# Interface edits in a minibinder against a DUF4926 protein

The target was a DUF4926 domain-containing protein from Clostridium thermobutyricum, and the sequence used may represent one domain of it. The binding site consisted mostly of strands, taking in the target's N-terminal stretch and neighbouring residues from further along the chain.

Target sequence: MIVTNITPCIKVEKENNIGGVDMYIELGSKVKVYYDRDKSIVGFIGELELGLDEYEDDILHLLLENNETYDIAVSSITDIEEL

Starting binder, 69 residues: SLEIRDAILEALYDYAQEVAEETDDVDEVVRRVRDFAELFRKYAGFNPFVNFDDVPVPVDIEGASIILQ

Predicted structure:
């Protein structure tokens, strides 16, 4: 069989999701991230930086349309919409 | 960083191609790629999708996910 490519994705799990379907979003995808209860931002998924241990939060790195990075603590994220 | 991510993706791609030449069992390729990818879990903030002739198959790496509450 032939492997054509490997693409990197972020797996998003919803703890109380009825239906139980996990979501996979390819890196570089345009998303709207909701965080800190009442904030949101639109950007392209750049990378998920994993914390070194249980006391260090993971960081989602977004690339904004102005080519700047915006970093969001994963524990603050309440939802992600693929656009 | 992008350099580390690209190196991991290249290594995963090369390994997946090698395994896919040895077997036609998709589940075996996925299992072996997952085991290999777990060696890099600490550095790879992503879950790879292995694509076989336009059929994407997720390789779930523990701890490389965002859990929404």
């Amino acid at each position: 069989m032939i492997v054509t490519n490997i693409t990197p994705c972020i797996k998003v799990e919803k703890e109380n999701n009825i239906g139980g379907v996990d979501m996979y979003i390819e890196l570089g995808s345009k998303v709207k991230v909701y965080y800190d209860r009442d904030k949101s931002i639109v950007g392209f998924i750049g990378e998920l930086e994993l914390g070194l241990d249980e006391y260090e939060d993971d960081i989602l790195h977004l690339l904004l349309e102005n080519n700047e990075t915006y970093d969001i603590a994963v524990s603050s994220i309440t939802d992600i919409e693929e656009l | 960083s992008l350099e580390i991510r690209d190196a991991i993706l290249e290594a995963l791609y090369d390994y997946a191609q090698e395994v896919a030449e040895e077997t036609d069992d998709v589940d075996e390729v996925v299992r072996r790629v997952r085991d290999f990818a777990e060696l890099f879990r600490k550095y790879a903030g992503f879950n790879p999708f292995v694509n076989f002739d336009d059929v994407p198959v997720p390789v779930d790496i523990e701890g490389a996910s965002i859990i929404l509450q």

All structures and effects on binding described here were predicted by computation, and none was measured.

In the starting model, the binder's first and third strands paired with the target through backbone hydrogen bonds, while its first helix lay against the target's N-terminal stretch. Each trial edited the working design, meaning the best design up to that point, and was compared with it.

## The first strand and the following loop

In trial 1, the binder's Pro48→Ile variant was compared with the starting design, and its predicted binding was better. The proline had only grazed target Ile6 and Thr7, whereas isoleucine packed against target Ile6. Isoleucine suits a strand and restores the backbone NH that proline lacks, so both packing and strand geometry may have contributed. Contacts also shifted elsewhere, with binder Arg5 reaching target Pro8 and binder Phe49 reaching target Glu26. The edit was carried forward.

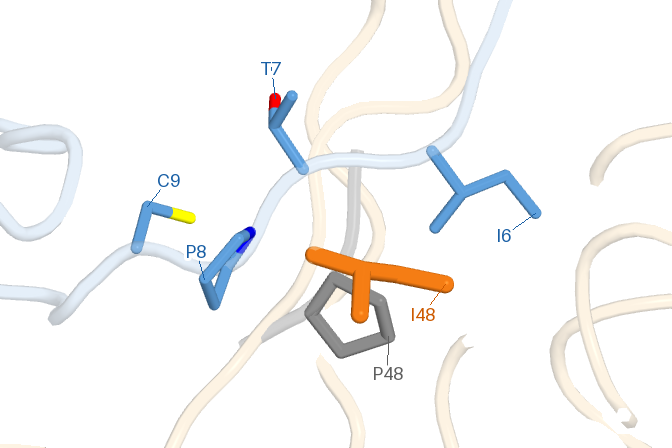
Binder Pro48→Ile beside target Ile6, Thr7, Pro8 and Cys9, with the old side chain in gray, the new one in orange and target residues in blue. Each close-up shows one of several predicted models, with close polar atoms joined by dashes; only those that persist from model to model count as bonds in the text.

In trial 2, Val50→Ile was predicted to leave the binder better able to bind the target. Both side chains rested against target Val3 and Ile6, so no new partner accounted for the gain. The extra carbon may have filled this hydrophobic patch more completely while preserving the β-branched shape that strands favor. Ile50 joined Ile48 in the working design.

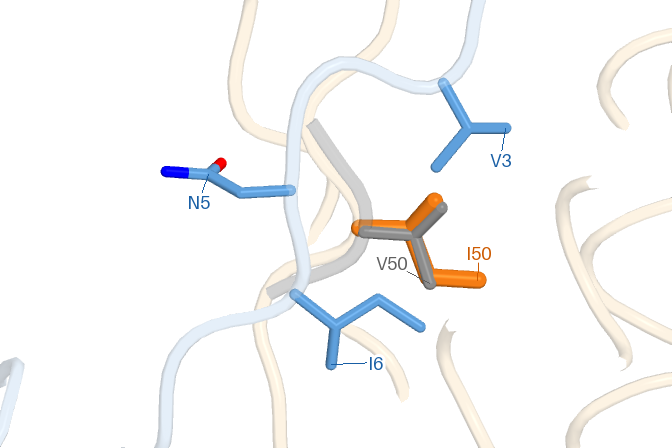
Binder Val50→Ile with target Val3, Asn5 and Ile6.

Trial 3 assessed Asn51→Asp together with Asp54→Thr, and the binder was predicted to underperform the working design by a wide margin. Asp51 kept the backbone pairing with target Thr4 and Asn5, but exchanged the asparagine's side-chain hydrogen bonds to target Asn5 for one to target Thr7. Binder Asp54 had hydrogen-bonded to target Thr4 through both backbone and side chain, while threonine made no lasting contact. This trial alone could not apportion the loss between the edits, and neither was kept.

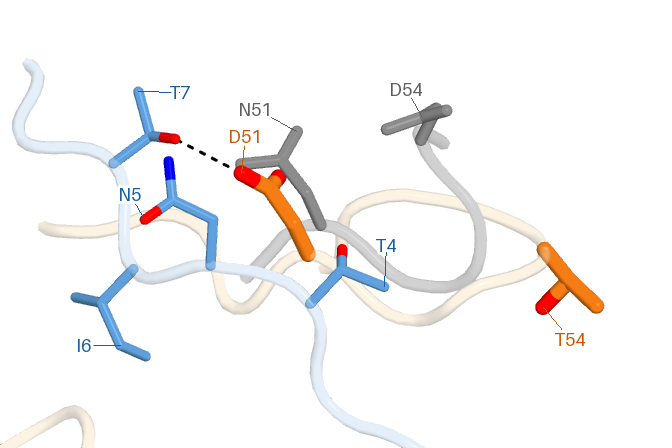
Binder Asn51→Asp and Asp54→Thr with target Thr4, Asn5, Ile6 and Thr7.

## The second strand and the C-terminus

In trial 4, the Pro56→Arg variant's computed binding was judged about equivalent to that of the working design. The proline, in the binder's second strand, had no stable target partner, and arginine formed a salt bridge with target Glu26. Meanwhile, binder Asp53 and Asp54 lost backbone hydrogen bonds to target Ile2 and Thr4, respectively. These changes may have offset each other, or the salt bridge may have been worth little in competition with water. Proline was retained.

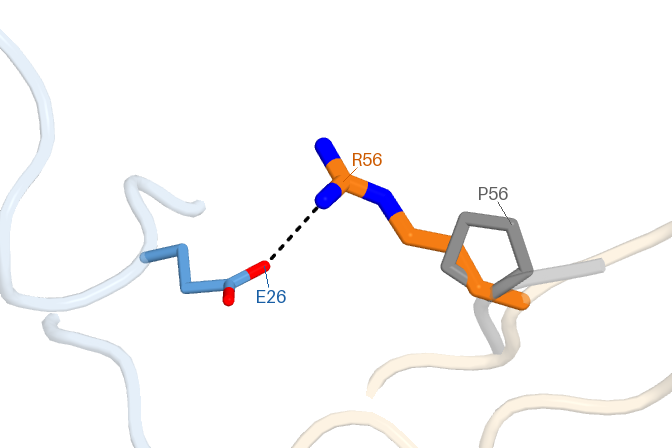
Binder Pro56→Arg with target Glu26.

The Gln69→Asn edit of trial 5 was expected to leave the binder about as able to bind as before. The terminal glutamine had brushed target Glu15 and Asn16, and the shorter asparagine brushed only Glu15. Exchanging one amide for another probably mattered little at so loosely engaged a position. The edit was not adopted.

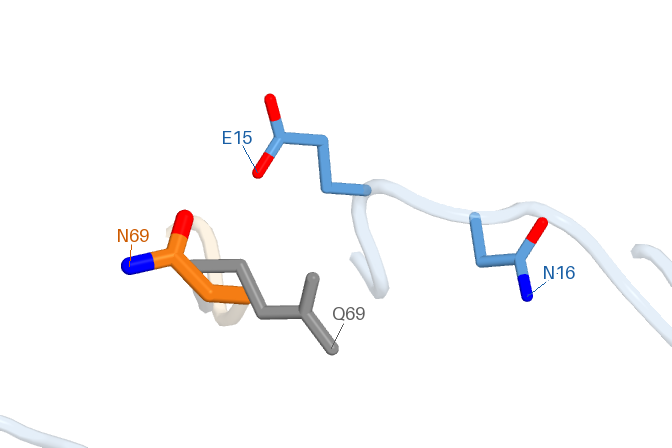
Binder Gln69→Asn with target Glu15 and Asn16.

## Hydrophobic contacts at both ends of the site

Trial 6 assessed Phe52→Trp in the binder's first strand, and predicted binding fell far below that of the working design. Tryptophan lay against target Met1 and Val3, as phenylalanine had. Around it, however, binder Ala16 lost contact with target Val3, and binder Asp53 and Asp54 lost their backbone hydrogen bonds to the target. The same bonds had disappeared without evident cost in trial 4, so crowding near target Val3 by the larger ring seemed the likelier cause. Phenylalanine stayed.

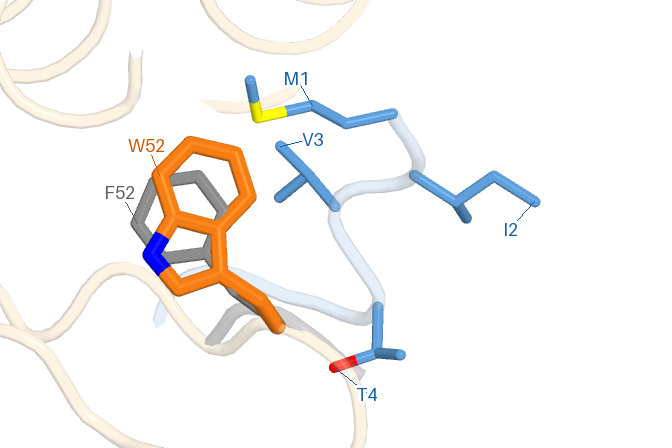
Binder Phe52→Trp with target Met1, Ile2, Val3 and Thr4.

In trial 7, the Ile66→Trp variant was set against the working design, and its predicted binding was worse. This third-strand isoleucine sat among target Leu48, Leu60, Val74 and Ile80. Tryptophan kept those partners and the backbone pairing with target Lys11 and Glu13, and also reached target Ile10, Val12 and Ile77. Yet binder Ala64, Ile67 and Leu68 lost their packing against target Leu48, Glu13 and Lys14, respectively. The bulky ring may have gained its contacts by displacing its neighbours, and the edit was dropped.

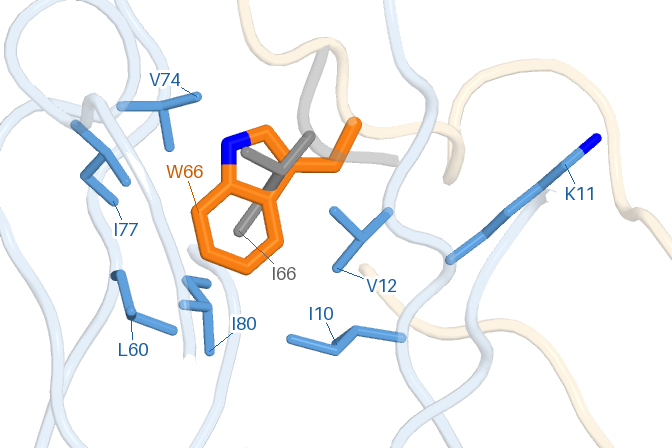
Binder Ile66→Trp with target Ile10, Val12, Leu60, Val74, Ile77 and Ile80.

In trial 8, Ala16→Arg was predicted to leave the binder far less able to bind. Alanine, in the first helix, had fitted against target Val3. Arginine touched both Val3 and Ile6 of the target, but binder Tyr13 lost its own contact with that valine, and binder Asp24 lost its hydrogen bond to the backbone of target Met1. A long, charged side chain was probably hard to accommodate in this close, nonpolar space. Alanine was retained.

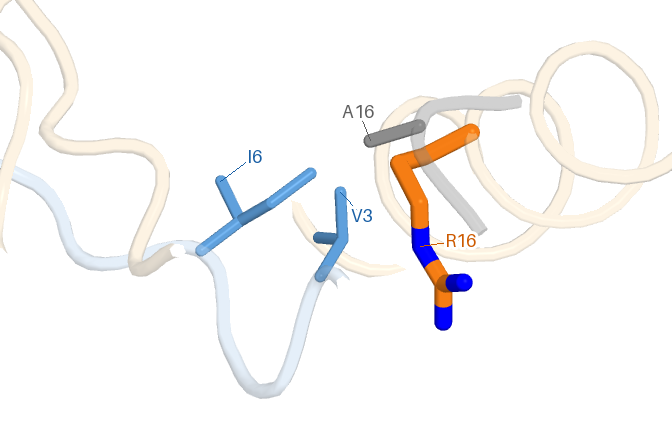
Binder Ala16→Arg with target Val3 and Ile6.

## Polar positions in the loops and first helix

Trial 9 assessed Asp53→Pro, and the modelled binder performed much like the working design. This loop aspartate had made a backbone hydrogen bond with target Ile2, whereas proline packed against that residue. Binder Asn51 lost some hydrogen bonding, while binder Tyr13 and Ala20 gained bonds to the backbone of target Thr4 and Met1, respectively. Gains and losses appeared to balance, and the edit was not carried forward.

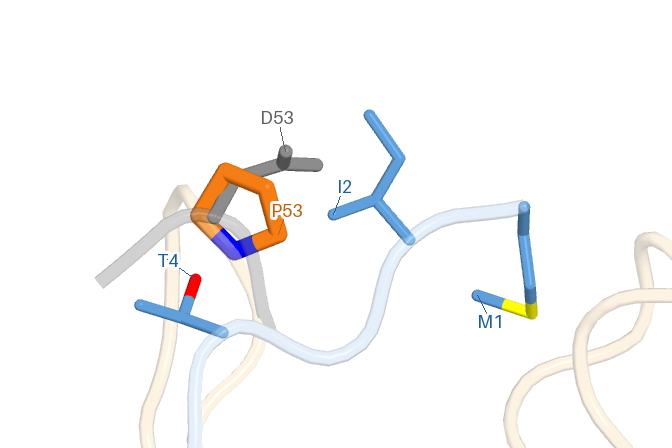
Binder Asp53→Pro with target Met1, Ile2 and Thr4.

In trial 10, the Ser65→Gln variant's computed binding was judged worse than that of the working design. Serine, in the loop before the third strand, had touched target Lys11 and hydrogen-bonded to target Glu13. Glutamine kept only the Lys11 contact, and binder Ala64 and Ile67 lost packing nearby. The short hydroxyl side chain seemed to suit the distance to the glutamate better than a longer, more flexible amide. Serine stayed.

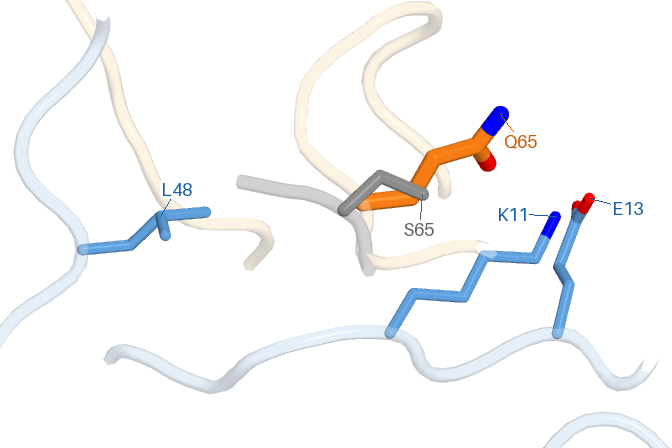
Binder Ser65→Gln with target Lys11, Glu13 and Leu48.

The Arg5→Gln edit of trial 11 was expected to weaken binding. From the first helix, arginine had packed against target Pro8 and Leu27 and hydrogen-bonded to the backbone of target Gly46. Glutamine made only glancing contact with target Pro8, Leu27 and Glu47. It probably lacked the reach that let arginine supply both nonpolar packing and a distant hydrogen bond. The edit was discarded.

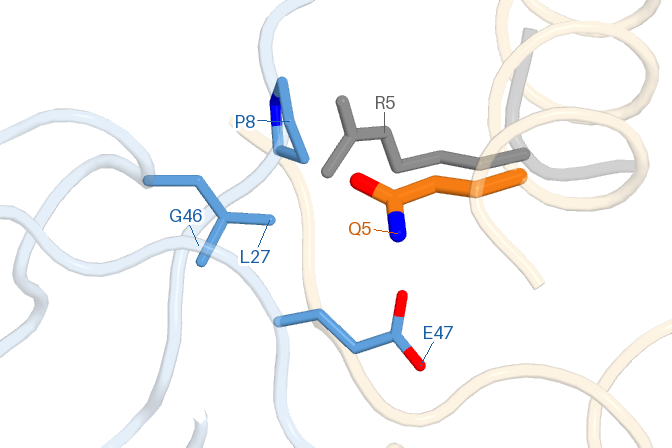
Binder Arg5→Gln with target Pro8, Leu27, Gly46 and Glu47.

## The third strand

Trial 12 assessed Leu68→Phe, and the binder was predicted to perform like the working design. Both residues lay against target Val12, Lys14, Ile77, Thr78 and Asp79 and paired with the backbone of target Glu13 and Glu15. This surface apparently had room for a ring but offered no clear reward for it. Leucine was retained.

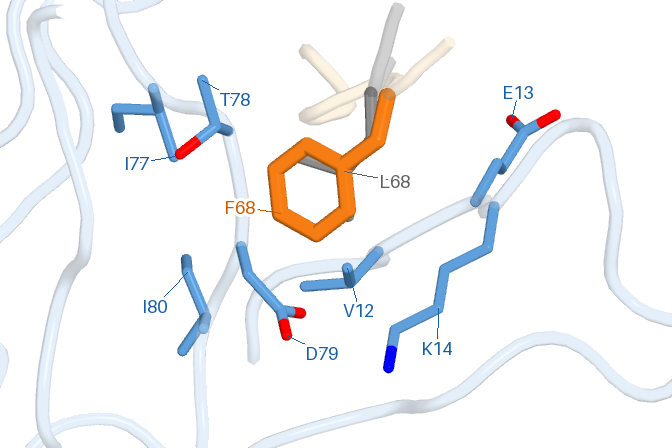
Binder Leu68→Phe with target Val12, Lys14, Ile77, Thr78 and Asp79.

In trial 13, the Ile66→Phe variant was compared with the working design, and its modelled binding was worse. Phenylalanine preserved the backbone pairing and the contacts with target Leu48 and Val74, but exchanged target Leu60 and Ile80 for Ile10 and Val12. Together with the tryptophan result, this suggested that the pocket suited a compact, branched side chain better than a flat ring. Isoleucine stayed.

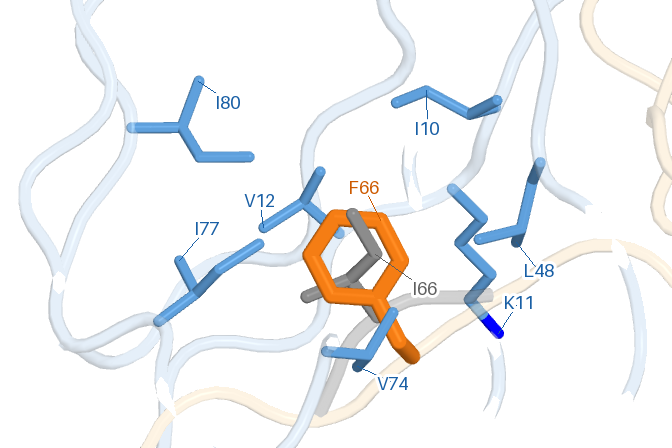
Binder Ile66→Phe with target Ile10, Val12, Leu48, Val74 and Ile80.

## The connecting loops and the end of the first strand

In trial 14, Asp60→Thr was predicted to leave the binder less able to bind. The loop aspartate had formed a salt bridge with target Lys11, while neutral threonine hydrogen-bonded to target Tyr24 instead. Binder Ala64 also lost contact with target Leu48. The new bond probably did not make up for the lost charge pairing, and the edit was not kept.

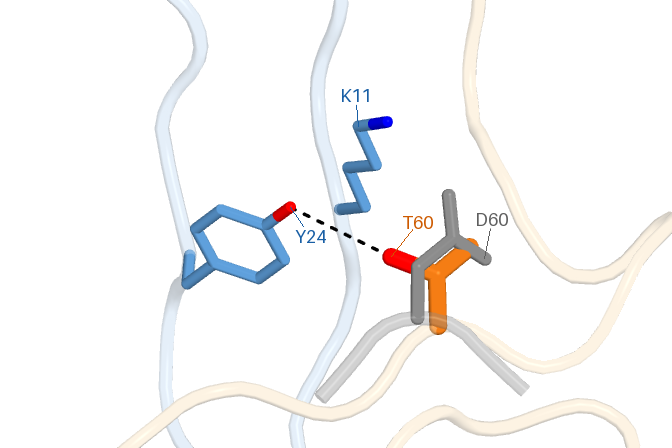
Binder Asp60→Thr with target Lys11 and Tyr24.

Trial 15 assessed Asp54→Ala, and the binder fell far short of the working design in predicted binding. Alanine lost the aspartate's backbone and side-chain hydrogen bonds to target Thr4, and binder Asp53 lost its pairing with target Ile2. Because the backbone bonds had been dispensable in trial 4, the carboxylate's bond to the threonine was plausibly the important loss. Removing Asp54 might therefore also explain trial 3, although Asn51→Asp was never tested alone. Aspartate was retained.

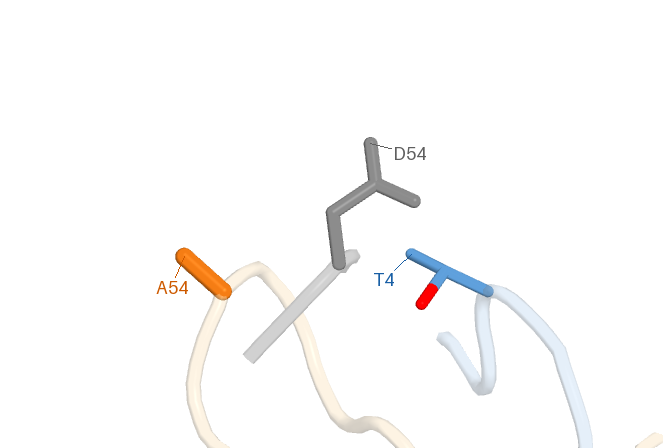
Binder Asp54→Ala with target Thr4.

In trial 16, a variant combining Asn51→Tyr and Asp53→Asn was compared with the working design, and its predicted binding was better. Tyrosine gave up the asparagine's side-chain hydrogen bonds to target Asn5 but kept the backbone pairing, lay across target Asn5 and Thr7, and hydrogen-bonded to target Glu26. Binder Asn53 kept the backbone pairing with target Ile2 and added a side-chain bond to that residue's backbone, plausibly because an amide can donate a hydrogen where a carboxylate cannot. Either edit, or both, could have produced the gain. Both were carried forward.

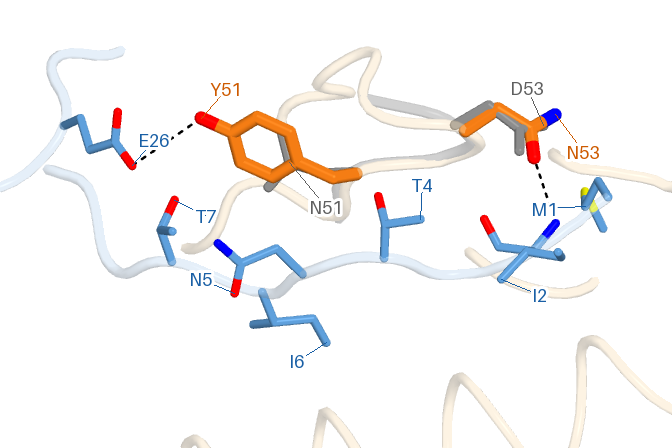
Binder Asn51→Tyr and Asp53→Asn with target Ile2, Thr4, Asn5, Thr7 and Glu26.

## The whole interface

The best design overall came from trial 16 and carried Pro48→Ile, Val50→Ile, Asn51→Tyr and Asp53→Asn. Its predicted binding was far better than that of the starting design, and its interface was modelled with confidence.

Final binder: SLEIRDAILEALYDYAQEVAEETDDVDEVVRRVRDFAELFRKYAGFNIFIYFNDVPVPVDIEGASIILQ

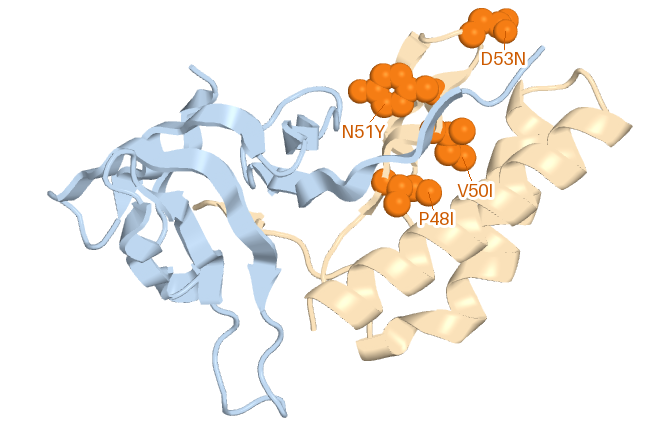
The final complex, with the target in pale blue, the binder in pale orange and the side chains that differ from the start as orange spheres.

The predictions favored a binder that paired its strands with the target's backbone between Ile2 and Glu15 and supported that pairing with closely fitting side chains. On the binder's first strand, this meant isoleucine at positions 48 and 50, facing the patch formed by target Val3 and Ile6. Binder Tyr51 and Asn53 were favored as a pair. The preferred polar contacts were binder Asp54 with target Thr4, whose removal was especially costly, binder Asp60 with target Lys11, binder Ser65 with target Glu13, and binder Arg5 with the backbone of target Gly46.

At the binder's hydrophobic positions, the predictions favored a small alanine over arginine at 16, phenylalanine over tryptophan at 52, and isoleucine over either aromatic residue tried at 66. They were largely indifferent to proline at 53 and to the edits tried at 56, 68 and 69. They weighed against adding bulk or charge to already snug nonpolar sites, even when the new side chain touched more of the target, and against replacing polar residues whose length and charge already matched their partners.